Side-chain changes in a minibinder against a Bradyrhizobium UTRA domain

The binder covered an exposed strand edge of the target, the neighbouring face of its sheet and nearby loops, a surface mixing hydrophobic side chains with charged and polar ones. The target was a UTRA domain-containing protein from Bradyrhizobium, and the binder was a 65-residue design with a short strand and two helices. All structures and binding outcomes were computed, and none was tested experimentally.

Target sequence: PPADRDRLGVKKANKVVAITCRHSADKVPFAVEDRLIDLSSVPDAATADFSREPPGSWLLHHVPWTEAEHTISAIVADDRAAEALAIAVGAPCLVIDRYTWRSARTITAVRLLYPGDSHRLVARFKGG

Starting binder: SNLKILIPKGEGALKYLKILLKALEAMLRDIEENDPEEVAGFPREELIEFIREAIRRIREEIEKR

The two are predicted to dock like this:
Amino acid sequence: PPADRDRLGVKKANKVVAITCRHSADKVPFAVEDRLIDLSSVPDAATADFSREPPGSWLLHHVPWTEAEHTISAIVADDRAAEALAIAVGAPCLVIDRYTWRSARTITAVRLLYPGDSHRLVARFKGG
Amino acid sequence: SNLKILIPKGEGALKYLKILLKALEAMLRDIEENDPEEVAGFPREELIEFIREAIRRIREEIEKR
């Protein structure tokens, strides 16, 4: 089993579920995921148990025919990102945004924030 | 699926591109060395392909400047 997942928060509103997850490898954080799921397109997401199946994997199993657009950018870590990723405030971060839809209907939007200077996954613990 | 890379206009773009390149290279190295099946809901093979293409485009953009 590679990376662990921590749920930092789940919020539900009339039309969206907002999920924040921190991903770690051997207790070293390597990514923060901020995801929105459109409840008008995926009403079952309102009652899904994301502690048993990660949101991305769950969506693949429930919405198999999606179109996606990826956007890659960089930002510097604010206080929250620095704390979540265990990096310095101002440290560079890689941002990967994925917008997923079916026809004209939005399914999910996600932002992955990854430390730009870390070999976090390289801290491999084969026993671990 | 489509890949977009946000490149700011104006001064500071070269510095930004170099930072982005280093971050992408570090992420690719981490993925290749740890061989994860997926990263935060991104299947490994899809992510590697997008990262490699992004690196290629950013290197070209840096060379233009």

Each step changed the binder and was compared with the baseline, the best design up to that point.

In step 1, K4R and Y16F together were predicted to be neutral, and the baseline stood. In the binder's strand, R4 lost the salt bridge to target E69 but kept the backbone hydrogen bonds to H70 and I72. In the first helix, F16 lacked the hydroxyl to bond with the target's A74 backbone and instead lay against V76 and P92.

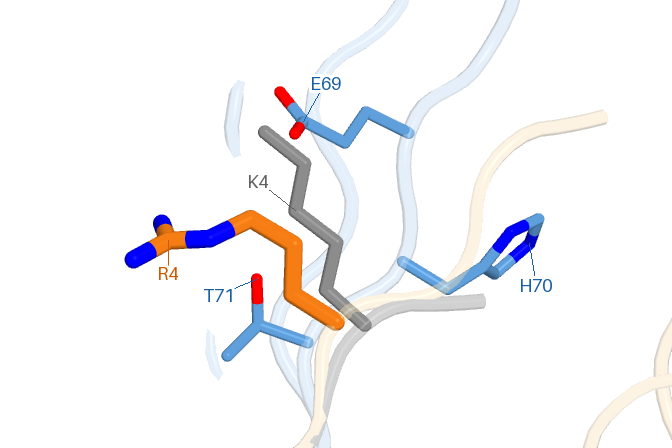
K4R beside target E69, H70 and T71, with the old side chain gray, the new one orange and target residues blue. The close-ups each come from a single predicted structure, whose polar contacts are dashed; some don't hold up in repeat predictions, and the text doesn't count them.

Step 2 combined S1Y with D30Q, and predicted binding was weaker. The terminal serine had rested on target A68, which tyrosine only grazed. In the first helix, Q30 gave up aspartate's hydrogen bond to target Y114 and touched V122 instead. Either change could have been responsible, and neither was kept.

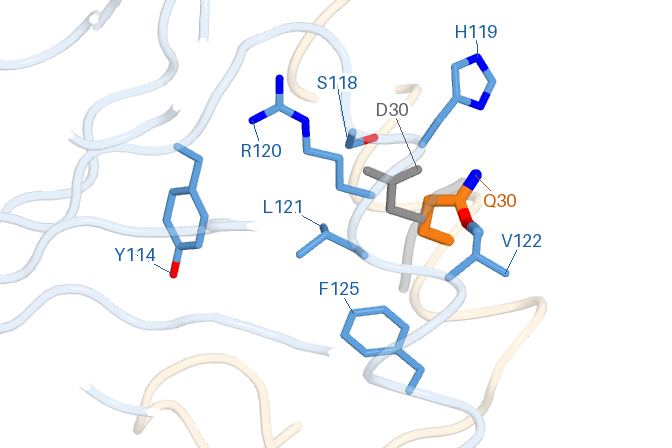
D30Q near target Y114, L121, V122 and F125.

E33D and V39M, in step 3, left predicted affinity about the same and were dropped. The shorter D33 no longer reached target V122 from the first helix. In the loop between the helices, M39 exchanged valine's contact with target F30 for Y114 and F125, trading one aromatic surface for another.

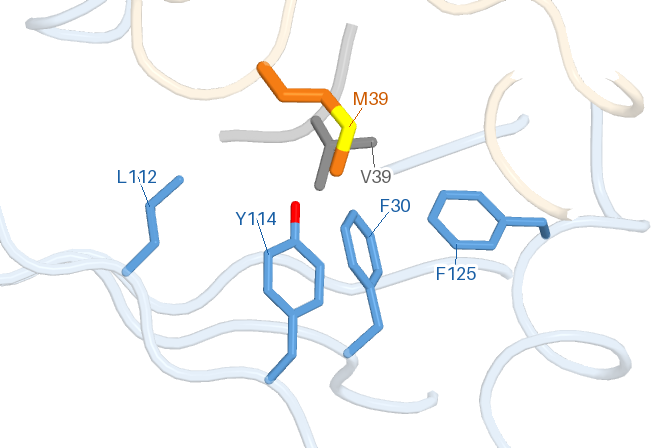
V39M among target F30, L112, Y114 and F125.

Step 4 introduced P36I, which was predicted to stabilize the complex and became the baseline. This loop proline had made no persistent contact, whereas isoleucine lay against target F30 and Y114. Binder E38 also gained a backbone hydrogen bond to target S57, although binder E46 lost its salt bridge to target R98. The benefit may have come from covering the aromatic rings, from freeing the loop of proline's constraint, or both.

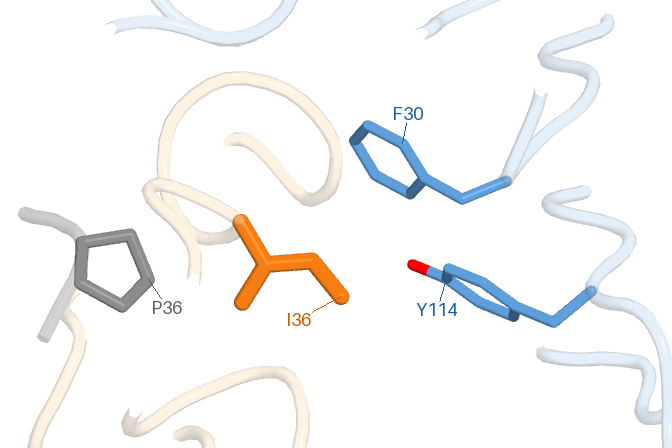
P36I with target F30 and Y114, the old binder laid onto the new pose.

L3A, in step 5, was predicted to be strongly deleterious and was discarded. Leucine had extended from the binder's strand onto target H70 and I72, while alanine scarcely reached H70. Binder Y16 also lost its bond to the target's A74 backbone. A methyl group was probably too small to support the paired strands.

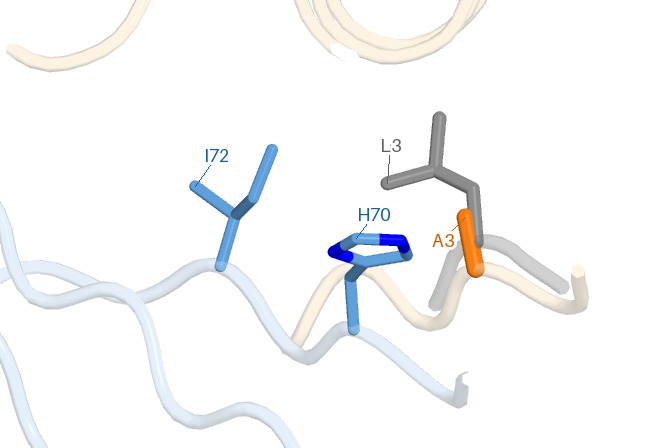
L3A beside target H70 and I72.

In step 6, L20M had little effect on predicted binding and was not adopted. Methionine kept this first-helix position's contacts with target I72 and S73 and added A74 and L94. Binder Y16 lost its hydrogen bond, which may have offset the broader hydrophobic coverage.

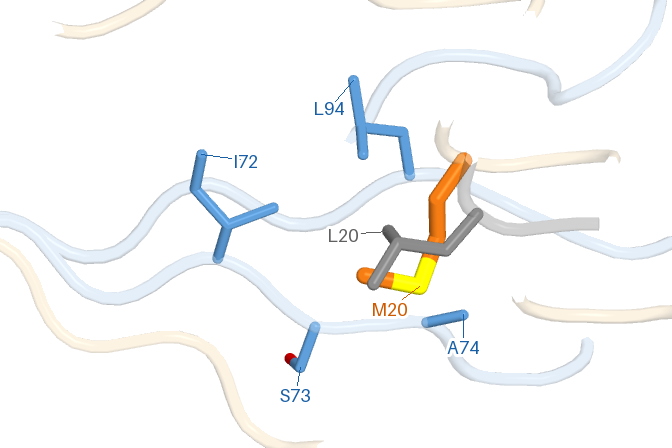
L20M against target I72, S73, A74 and L94.

Predicted affinity was lower with D30M in step 7, so aspartate stayed. It had no stable target contact in this baseline, and methionine reached target F30 and F125. However, binder E38 lost its backbone bond to target S57, and binder F42 lost contact with target W65 and A68. As in step 2, a longer, uncharged residue here accompanied a setback, possibly by disturbing the following loop.

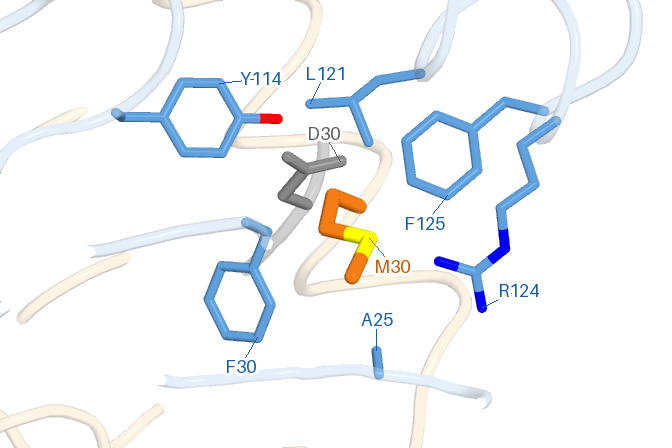
D30M near target F30, Y114 and F125.

Step 8 paired N2M with L24I and was predicted to be neutral, leaving the baseline in place. In the strand, M2 kept the backbone bonds to target A68 and H70 and added contact with E69. In the first helix, I24 retained target I72 but lost L94.

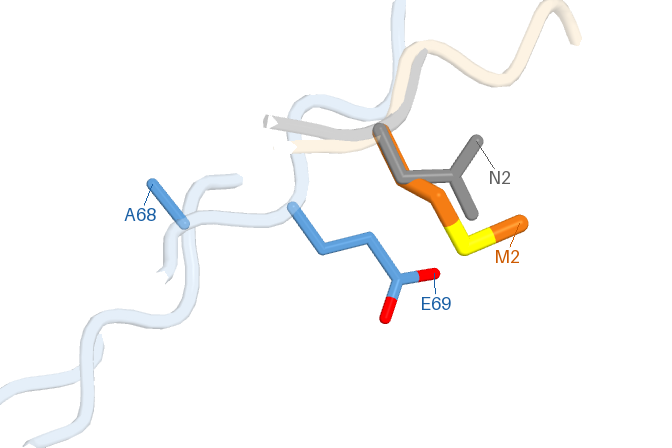
N2M beside target A68 and E69.

K22H and E38Q, in step 9, likewise made no clear difference to predicted binding and were set aside. The first-helix lysine had only brushed target S118, while histidine rested on D117. In the loop, Q38 still touched target S57, but without the backbone hydrogen bond.

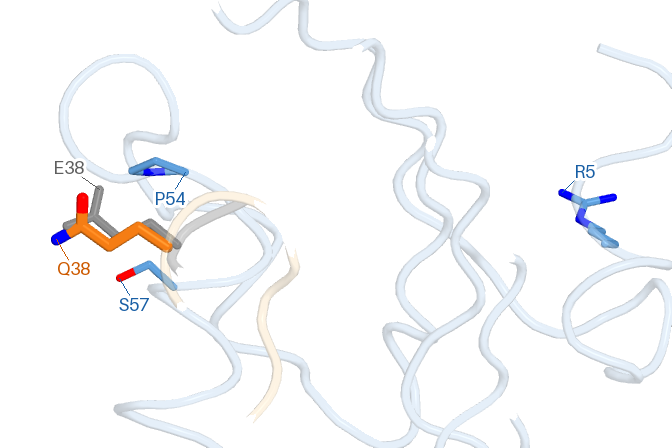
E38Q near target R5, P54 and S57.

With M27F and V39L in step 10, predicted binding was stronger, and both entered the baseline. From the first helix, F27 covered the same target residues as methionine, L94, I96 and Y114, with a broader, more rigid side chain. In the loop, L39 kept target H23 and F30 and extended to L112. Fuller packing of this largely hydrophobic face was a plausible cause, though neither change was tested alone.

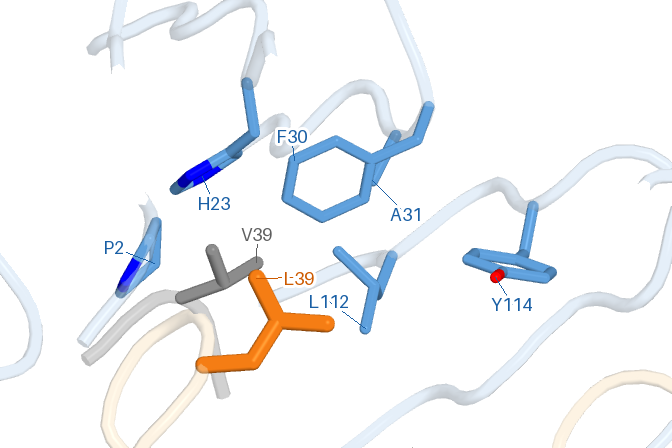
V39L among target H23, F30, L112 and Y114.

N2H, in step 11, was predicted to be neutral and was not retained. Histidine replaced asparagine's hydrogen bond to target E69 with a packing contact. The backbone bonds to target A68 and H70, which need no particular side chain, persisted.

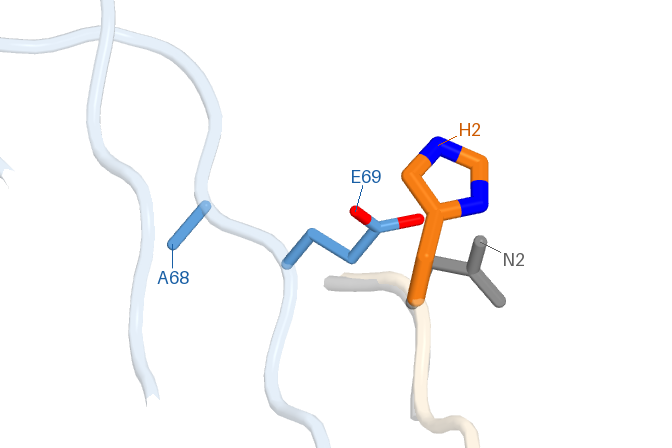
N2H beside target A68 and E69.

Step 12 brought A26N and N34S, which were predicted to be beneficial and were carried forward. In the first helix, alanine had only skimmed target G116 and S118, whereas N26 hydrogen-bonded to the G116 backbone. In the loop, S34 gave up contacts with target L121 and F125 and merely grazed A123. An amide satisfying an exposed backbone group could explain the gain, but the two contributions were not separated.

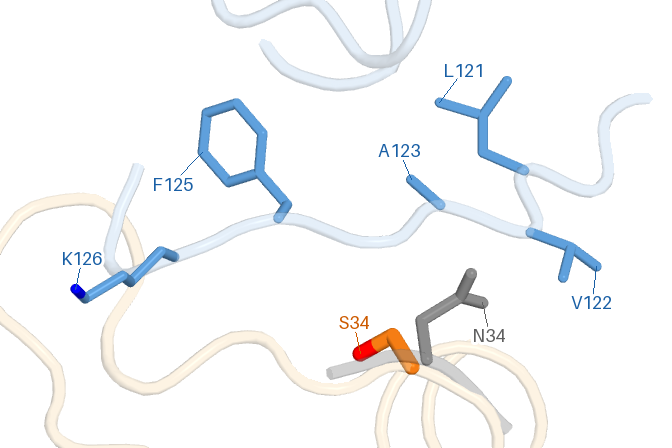
N34S near target L121, A123 and F125.

G41L, in step 13, was predicted to destabilize the complex and was rejected. Leucine kept glycine's backbone bond to target R98 and added contacts with G56 and L60. In the same loop, binder E38 lost target S57 and L60, and binder A40 lost its backbone bond to target R35. The branched hydrophobic side chain apparently displaced its neighbours.

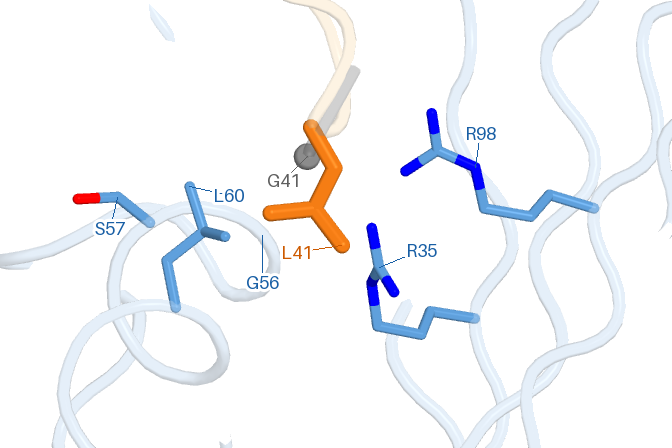
G41L among target R35, G56, S57, L60 and R98.

In step 14, Y16Q and A23N, both in the first helix, gave lower predicted affinity and were dropped. Q16 lost tyrosine's hydrogen bond and packing at target A74, while N23 touched target G116 as alanine had. Since phenylalanine had been tolerated at position 16, losing the ring may have mattered, although A23N could also have contributed.

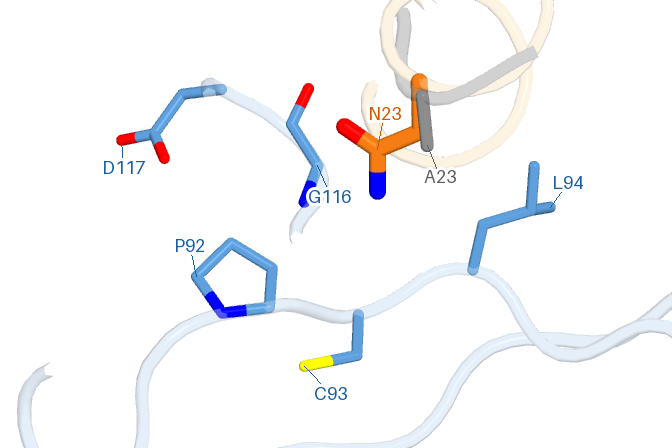
A23N near target P92, L94 and G116.

Predicted binding was essentially unchanged by N2I in step 15, and the baseline held. Isoleucine kept the backbone bond to target H70, added one to A68 and touched E69. Binder E46, in the second helix, lost its polar links to target H70 and R98.

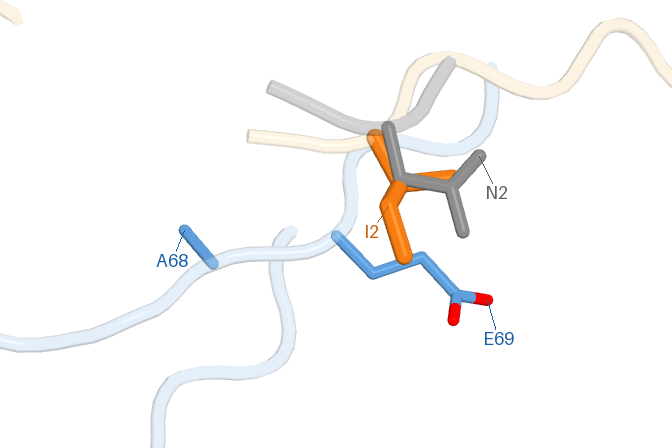
N2I beside target A68 and E69.

Step 16 combined L3T and G41Q, which were predicted to be neutral and were not kept. Unlike alanine, threonine preserved the strand's packing on target H70 and I72. Q41 kept the backbone bond to target R98, touched G56, L59 and L60, and hydrogen-bonded to R35. A polar tip may suit this site better than leucine, although the two changes could have offset each other.

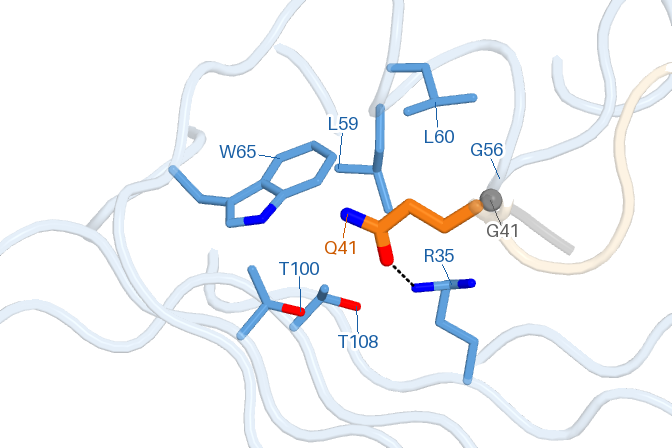
G41Q among target R35, G56, L59 and L60.

The best design came from step 12 and carried A26N, M27F, N34S, P36I and V39L. Its modelled interface was confident, and its predicted binding was much stronger than at the start.

Final binder: SNLKILIPKGEGALKYLKILLKALENFLRDIEESDIEELAGFPREELIEFIREAIRRIREEIEKR

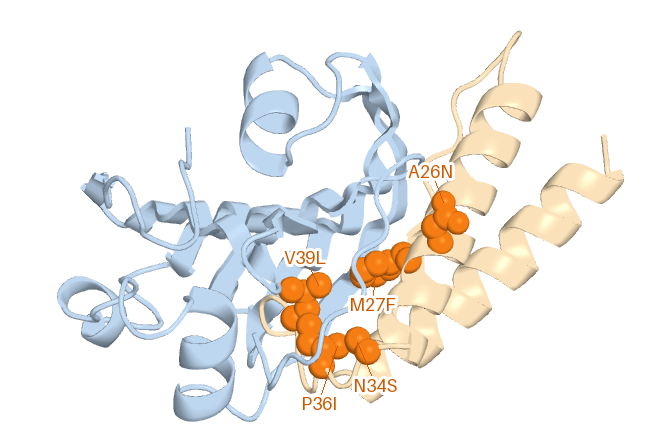
The final complex, with the target pale blue, the binder pale orange and side chains that differ from the start as orange spheres.

Overall, the predictions favored a strand at binder positions 2 to 6 paired with the target's edge around H70 and I72. Position 2 accepted varied side chains, but position 3 needed enough bulk to reach both residues. The first helix was best served by an aromatic residue at 16 and hydrophobic residues at 20, 24 and 27, covering target A74, I72, L94, I96 and Y114. Asparagine at 26, bonded to the target's G116 backbone, was favored together with serine at 34, and aspartate was preferred at 30.

In the loop, the predictions favored isoleucine over proline at 36, although it had no steady contact in the final model. Leucine at 39, introduced with F27, covered target F30 and L112, while binder G41, F42 and E46 engaged target R98. The changes to avoid were alanine at 3, methionine at 30, leucine at 41 and the pairs S1Y with D30Q and Y16Q with A23N. Added hydrophobic contact did not help when neighbouring interactions were lost with it.